# Nanobody variants against a NepR domain-containing protein

The target is an anti-sigma factor NepR domain-containing protein from Bradyrhizobium. The nanobody's site on it combines helices and neighbouring loops, with both nonpolar and charged side chains. Every structure and outcome here comes from a model's prediction, not from an experiment.

Target sequence: MNQDDDHELEEMFVGEMTEGYLDGRKEDSPEPSANRSQSYCHGFANGRDDLAKSPRLPAFMLRILAELAIKEDVRKLRAGRLH

Starting nanobody sequence: QWQLVESGGGLVQAGGSLRLSCTASGFTLGLYAVGWYRQTAGNEREWVAAILTPDIIGYADSVKGRFTISRDNAKNTVYLQMNSLKPEDTAVYYCAAFAIFDTSKVKRASYWGQGTPVTVSS

In silico complex, binder last:
Amino acid sequence: MNQDDDHELEEMFVGEMTEGYLDGRKEDSPEPSANRSQSYCHGFANGRDDLAKSPRLPAFMLRILAELAIKEDVRKLRAGRLH
Amino acid sequence: QWQLVESGGGLVQAGGSLRLSCTASGFTLGLYAVGWYRQTAGNEREWVAAILTPDIIGYADSVKGRFTISRDNAKNTVYLQMNSLKPEDTAVYYCAAFAIFDTSKVKRASYWGQGTPVTVSS
Repeated sequence: MNQDDDHELEEMFVGEMTEGYLDGRKEDSPEPSANRSQSYCHGFANGRDDLAKSPRLPAFMLRILAELAIKEDVRKLRAGRLH
Repeated sequence: QWQLVESGGGLVQAGGSLRLSCTASGFTLGLYAVGWYRQTAGNEREWVAAILTPDIIGYADSVKGRFTISRDNAKNTVYLQMNSLKPEDTAVYYCAAFAIFDTSKVKRASYWGQGTPVTVSS
């Protein structure tokens, strides 16, 4: 699998991470459902951290987790959509 | 029932060593990012060290070279080896686990231990 071939899918999951973040900033948002992507859930947790002004990890580790979440979501999407 | 329990704290002379343990029951800790934190009275909780999956490790500047985080998945445990302890390391130490790959559970998941006190005397 070529990393350049994943670029569009990664951008889609960056969008889901942004959606999660914005929802997590809202006190009344429900916790993510089981069928939300890992990218959404990572963003939601970052939004909750910002709402509470209490980051759970330093920024550089949160960036690594974001990259890992996106890669895993791309992997799952390709595996689940092969047919 | 989910549980995360720290152990290994105590009283130690400056220059000494302690090993803290963070053991999970009811979930697989190896699927989680795990961090160690410490807190003194009247202060915000301070991040100390973390280990991610895959095996990516970070330390706060104040502990680099003295503390080592490690993971033993067979024991469902993460360790913090604390060497060359200073009175400034005196705190209650907490471990926490953060879900990064568990999409079957919908929650803002953090699991926190109760804390284990560490006192470093001069």

Numbering is sequential along each chain, with no antibody scheme applied. At the start, binder CDR2 residues A50, L52 and I56 cover a helical patch formed by target M61, I64 and L65. Framework residues and CDR3 meet the surrounding surface. Each variant is compared with the parent sequence, meaning the best design up to that point.

## 1. A50I and R108W

Does the A50I, R108W variant hold on to the target more tightly?

Prediction: Seemingly not; its grip loosens, and the parent sequence stays. Binder A50 rests against target M61, while R108 in CDR3 has no lasting contact. The variant cannot be placed reliably on the target. Isoleucine may crowd M61, but either substitution could be responsible.

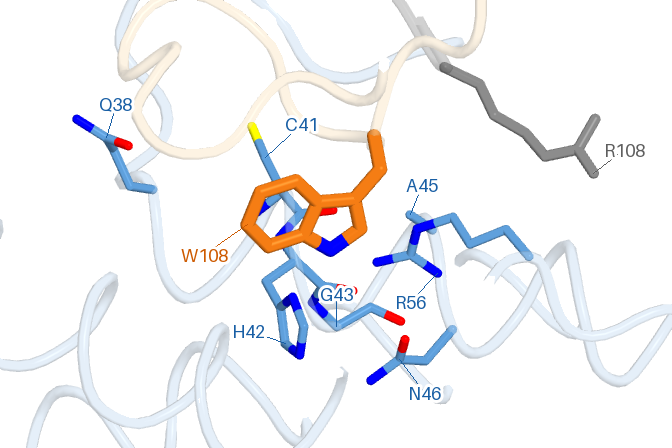
R108W overlaid on the parent's pose, with the old side chain gray, the new one orange and target residues, including C41, H42 and A45, blue. Each close-up shows one of several predicted models, with close polar atoms joined by dashes; only those that persist from model to model count as bonds in the text.

## 2. F98T and I100T

Suppose F98T and I100T were introduced. What would happen to binding?

Prediction: It would probably weaken, so neither is kept. In CDR3, F98 lies against target R56 and I100 against target L65. With threonines there, the binding pose becomes uncertain. These smaller, more polar side chains plausibly cover the surface less well.

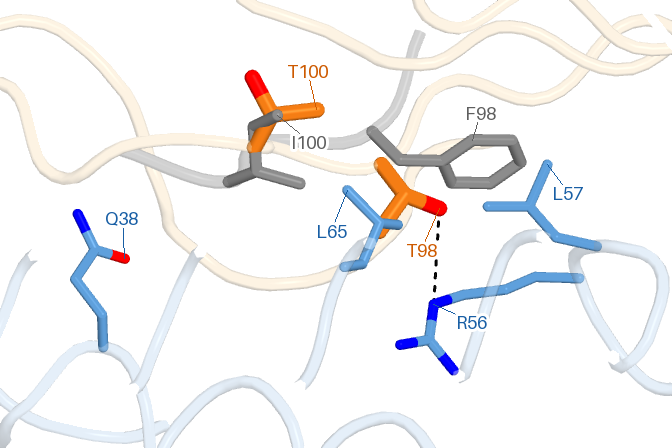
F98T and I100T with target Q38, R56, L57 and L65.

## 3. A50L and G58L

Does the A50L, G58L variant represent an improvement in binding?

Prediction: No, a large regression, and it is set aside. Binder A50 touches target M61, and G58, also in CDR2, grazes target F60 and M61. No dependable pose emerges for the variant. There may be too little room here for a pair of leucines.

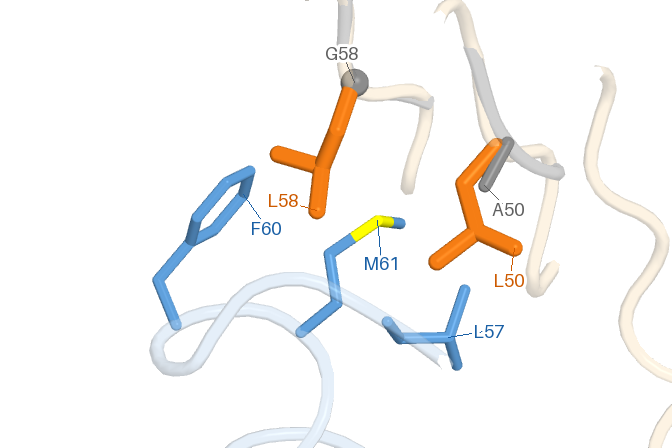
A50L and G58L overlaid on the parent's pose, with target L57, F60 and M61.

## 4. G58Q and R108F

Should I be worried or hopeful about G58Q with R108F?

Prediction: Binding is expected to worsen, so the parent sequence stands. Binder G58 only brushes target F60 and M61, and binder R108 has no regular partner. The variant's placement is unresolved. Glutamine could be too bulky where glycine fits, though its effect is not isolated.

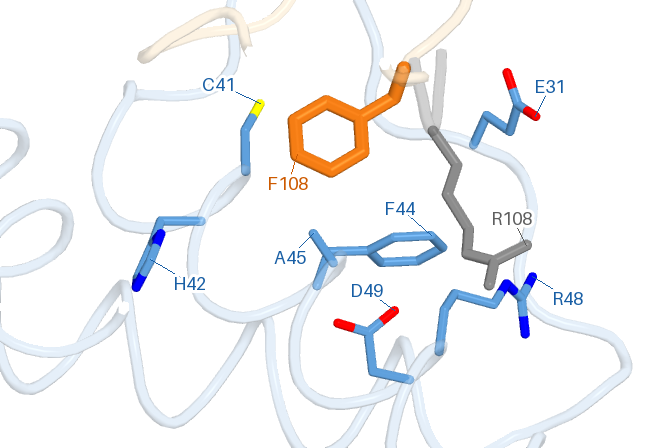
R108F with target residues including C41, H42, F44 and A45.

## 5. F98L and K107T

Which direction does binding move with F98L and K107T?

Prediction: Downward, and both are dropped. Binder F98 leans on target R56, whereas K107 in CDR3 makes no persistent contact. The variant has no trustworthy pose. Leucine may be a poor substitute for a flat ring beside arginine, but K107T could also contribute.

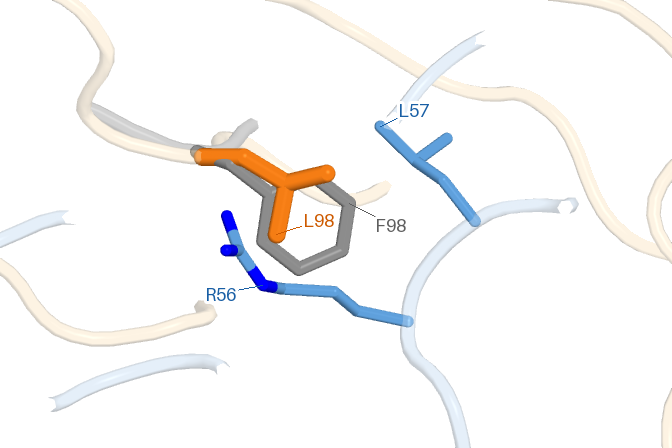
F98L with target R56 and L57.

## 6. L52V and V106F

Does the L52V, V106F variant grip the target more tightly?

Prediction: Seemingly not; its hold loosens, and the parent sequence remains. Binder L52 nestles among target M61, I64 and L65, while V106 in CDR3 has no stable contact. Where the variant sits is unclear. Valine may be too short for that patch, or the added phenylalanine may disturb CDR3.

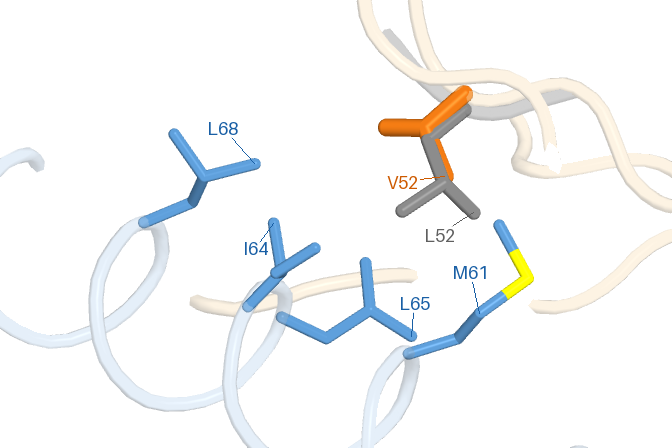
L52V overlaid on the parent's pose, with target M61, I64, L65 and L68.

## 7. P54L and A109Y

Suppose the binder carried P54L and A109Y. What would happen to binding?

Prediction: It would likely improve, and both enter the parent sequence. Position 54 in CDR2 has no consistent contact before or after. A109 in CDR3 has none either, but Y109 reaches target C41, H42 and A45.

The pose shifts: binder Y37 now presses against target R56, binder W47 meets target L57, and binder D102 gains a backbone hydrogen bond to target E72. The tyrosine ring plausibly helps by covering more surface, although the substitutions are not tested separately.

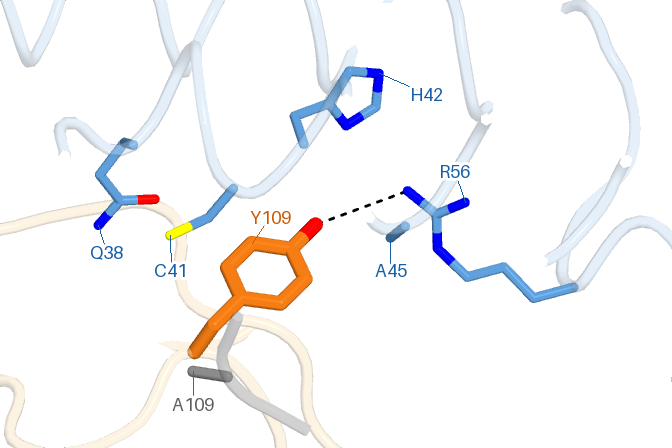
A109Y with target C41, H42, A45 and R56, the old binder overlaid on the new pose.

## 8. D102R

Does the D102R variant represent an improvement in binding?

Prediction: Yes, a large one, and it is carried forward. In CDR3, D102 has a backbone hydrogen bond to target E72. R102 instead forms a salt bridge with target E31, makes a backbone hydrogen bond to Q38 and lies against C41. A long, positive side chain probably suits this acidic neighbourhood better than a short, negative one.

Elsewhere, binder F101 regains target Q38 and E72, and binder Y109 trades target C41 for R56. The packing just acquired by Y37 and W47 disappears.

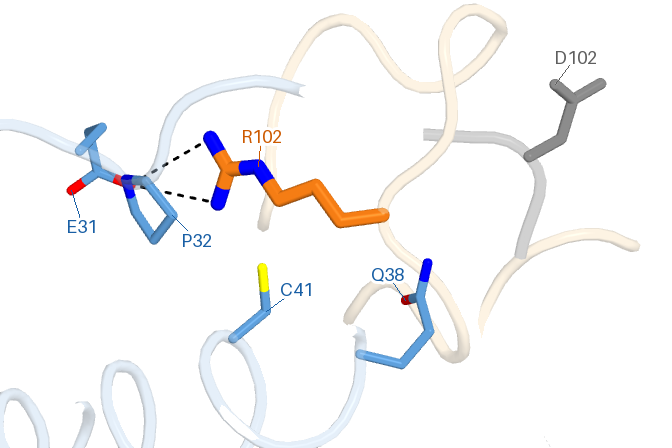
D102R with target E31, P32, Q38 and C41, the old binder overlaid on the new pose.

## 9. L52F

Is L52F grounds for worry or for optimism?

Prediction: Binding is expected to worsen sharply, so leucine stays. Both side chains touch target M61, I64 and L65, and binder F98 even adds contact with target L57. The contacts do not explain the decline. One possibility is that a rigid ring fits this helical surface less comfortably.

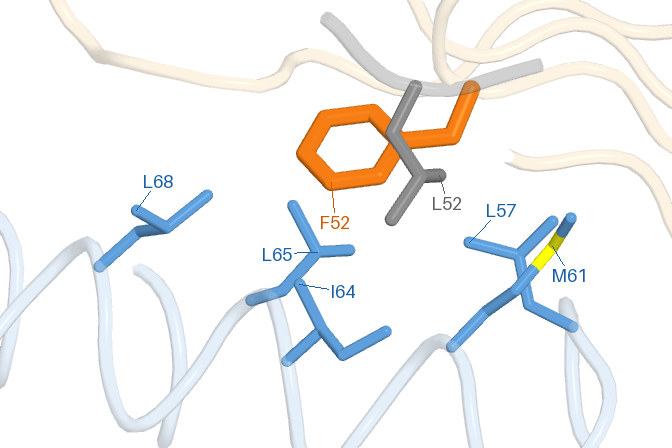
L52F with target L57, M61, I64, L65 and L68.

## 10. F98W and F101A

Which way does binding move with F98W and F101A?

Prediction: Steeply downward, and neither is retained. Binder W98 still meets target R56. In CDR3, F101 lies against target Q38, L68 and E72, but A101 only skims Q38 and E72. The pose moves, and binder R102 loses its links to target E31, Q38 and C41. Lost bulk at 101, added bulk at 98, or both may displace the loop.

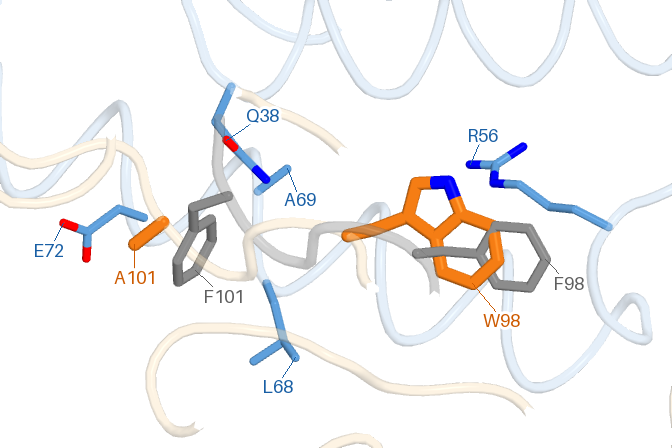
F101A and F98W with target Q38, R56, L68, A69 and E72.

## 11. F101L

Does the F101L variant hold on to the target more tightly?

Prediction: Seemingly yes, and it becomes the parent sequence. Binder L101 keeps phenylalanine's contacts with target Q38 and E72 but gives up L68. Binder F98 gains target L57, while R102 loses its salt bridge to target E31. These exchanges do not clearly explain the gain; leucine may let CDR3 settle more easily.

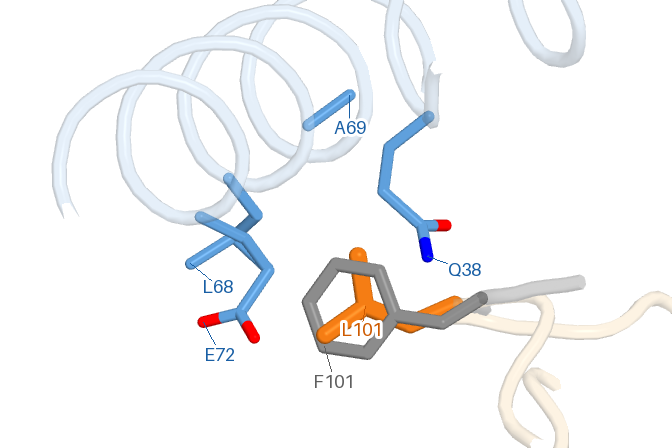
F101L with target Q38, L68, A69 and E72.

## 12. I56V and L101P

Suppose I56V and L101P were introduced. How would binding respond?

Prediction: It would probably weaken, leaving the parent sequence unchanged. Binder I56 spans target M61 and I64, whereas valine reaches only M61. Proline at 101 exchanges target Q38 and E72 for L68 and A69.

New hydrogen bonds join binder T103 to target E72, and binder K105 to the backbone of target A34 and R36. However, binder R102 stops packing against target C41, as does binder Y109 against target R56. The lost packing may outweigh the new bonds.

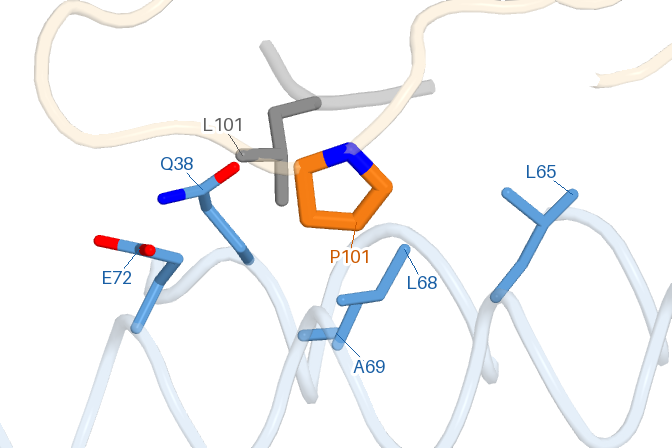
L101P with target Q38, L65, L68, A69 and E72.

## 13. R102K and S110D

Is the R102K, S110D variant an improvement in binding?

Prediction: No, a regression, and it is not adopted. Binder K102 keeps the backbone hydrogen bond to target Q38 and bonds to the backbone of P32, but lacks arginine's contact with C41. Position 110 in CDR3 has no steady partner either way. Arginine's shape may matter beyond its charge, though the added aspartate could also hurt.

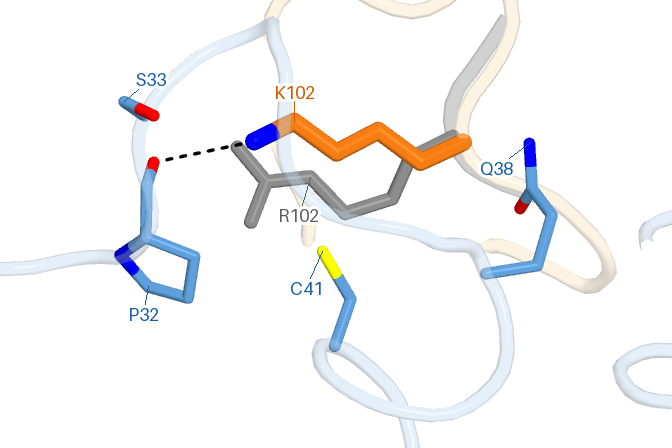
R102K with target P32, S33, Q38 and C41.

## 14. A50D

Should A50D make me hopeful or worried about binding?

Prediction: Binding is expected to be far worse, so alanine stays. Binder A50 sits against target M61, and with aspartate no convincing pose is found. Burying a charge beside methionine is probably costly. Together with the isoleucine and leucine variants, this suggests a preference for a small, nonpolar residue.

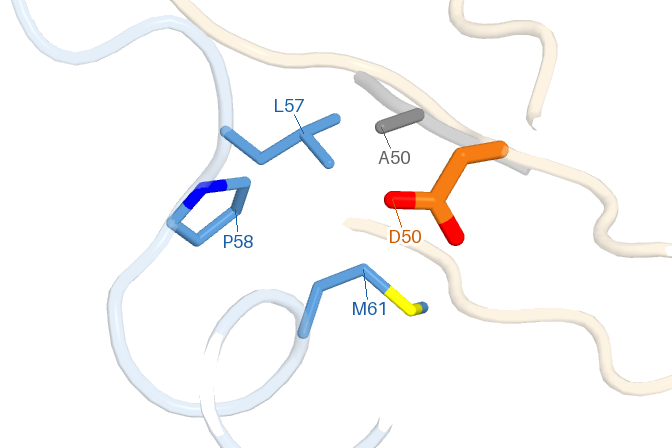
A50D with target L57, P58 and M61.

## 15. R102P and S104P

Which direction does binding take with R102P and S104P?

Prediction: Sharply downward, and both are discarded. Binder P102 touches target K76 in place of Q38 and C41, and binder F98 loses target L57. Position 104 makes no sustained contact in either form. Besides removing arginine's interactions, the prolines may restrict CDR3 to a less suitable shape.

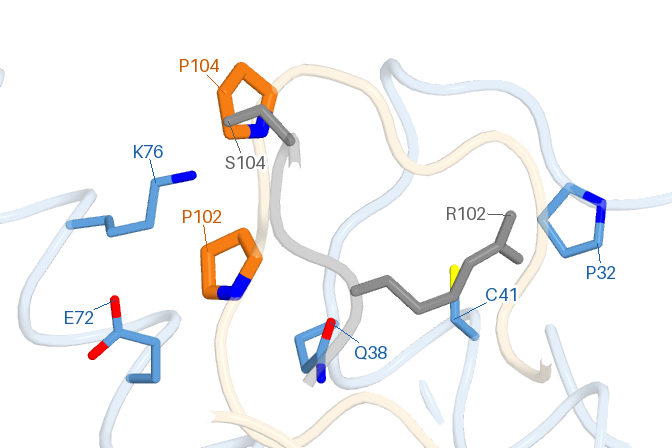
R102P and S104P with target P32, Q38, C41, E72 and K76.

## 16. F98D

Does the F98D variant hold the target more tightly?

Prediction: Seemingly not; its grip loosens greatly, and phenylalanine stays. Binder D98 still touches target R56 and adds a salt bridge to it, but loses L57. Binder Y109 loses its hydrogen bond and packing with R56, while binder R102 gains target P32. The charge pair apparently cannot replace aromatic packing around this arginine.

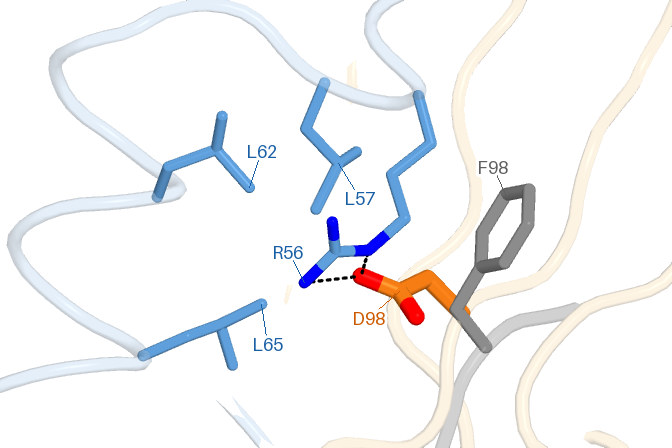
F98D with target R56, L57, L62 and L65.

## Which design ranks highest?

Variant 11 does, carrying P54L, F101L, D102R and A109Y. Its predicted binding is far better than the starting design's, and its interface is modelled with confidence.

Final nanobody sequence: QWQLVESGGGLVQAGGSLRLSCTASGFTLGLYAVGWYRQTAGNEREWVAAILTLDIIGYADSVKGRFTISRDNAKNTVYLQMNSLKPEDTAVYYCAAFAILRTSKVKRYSYWGQGTPVTVSS

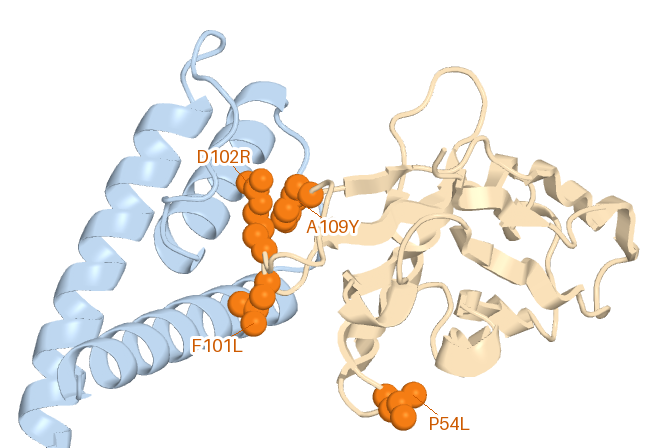
The whole final complex, with the target pale blue, the binder pale orange and side chains that differ from the start as orange spheres.

## What does this target want from a binder?

Against target M61, I64 and L65, the predictions favor nonpolar side chains of matching size: alanine at binder position 50, leucine at 52, and isoleucines at 56 and 100. Along the target loop from R56 to P58, they favor the binder's aromatic Y37, W47, F98 and Y109. Y37 and Y109 supply hydrogen bonds to R56, and Y109, introduced together with P54L, also covers target A45.

Near target Q38, C41 and E72, the favored binder pair is L101 and R102. The arginine's packing and backbone hydrogen bond persist in the best design, while its salt bridge appears dispensable.

The predictions argue most clearly against aspartate at binder positions 50, 98 and 102, and phenylalanine at 52. Paired substitutions suggest, less directly, avoiding bulk at 50 and 58, alanine at 101, and prolines in this stretch of CDR3.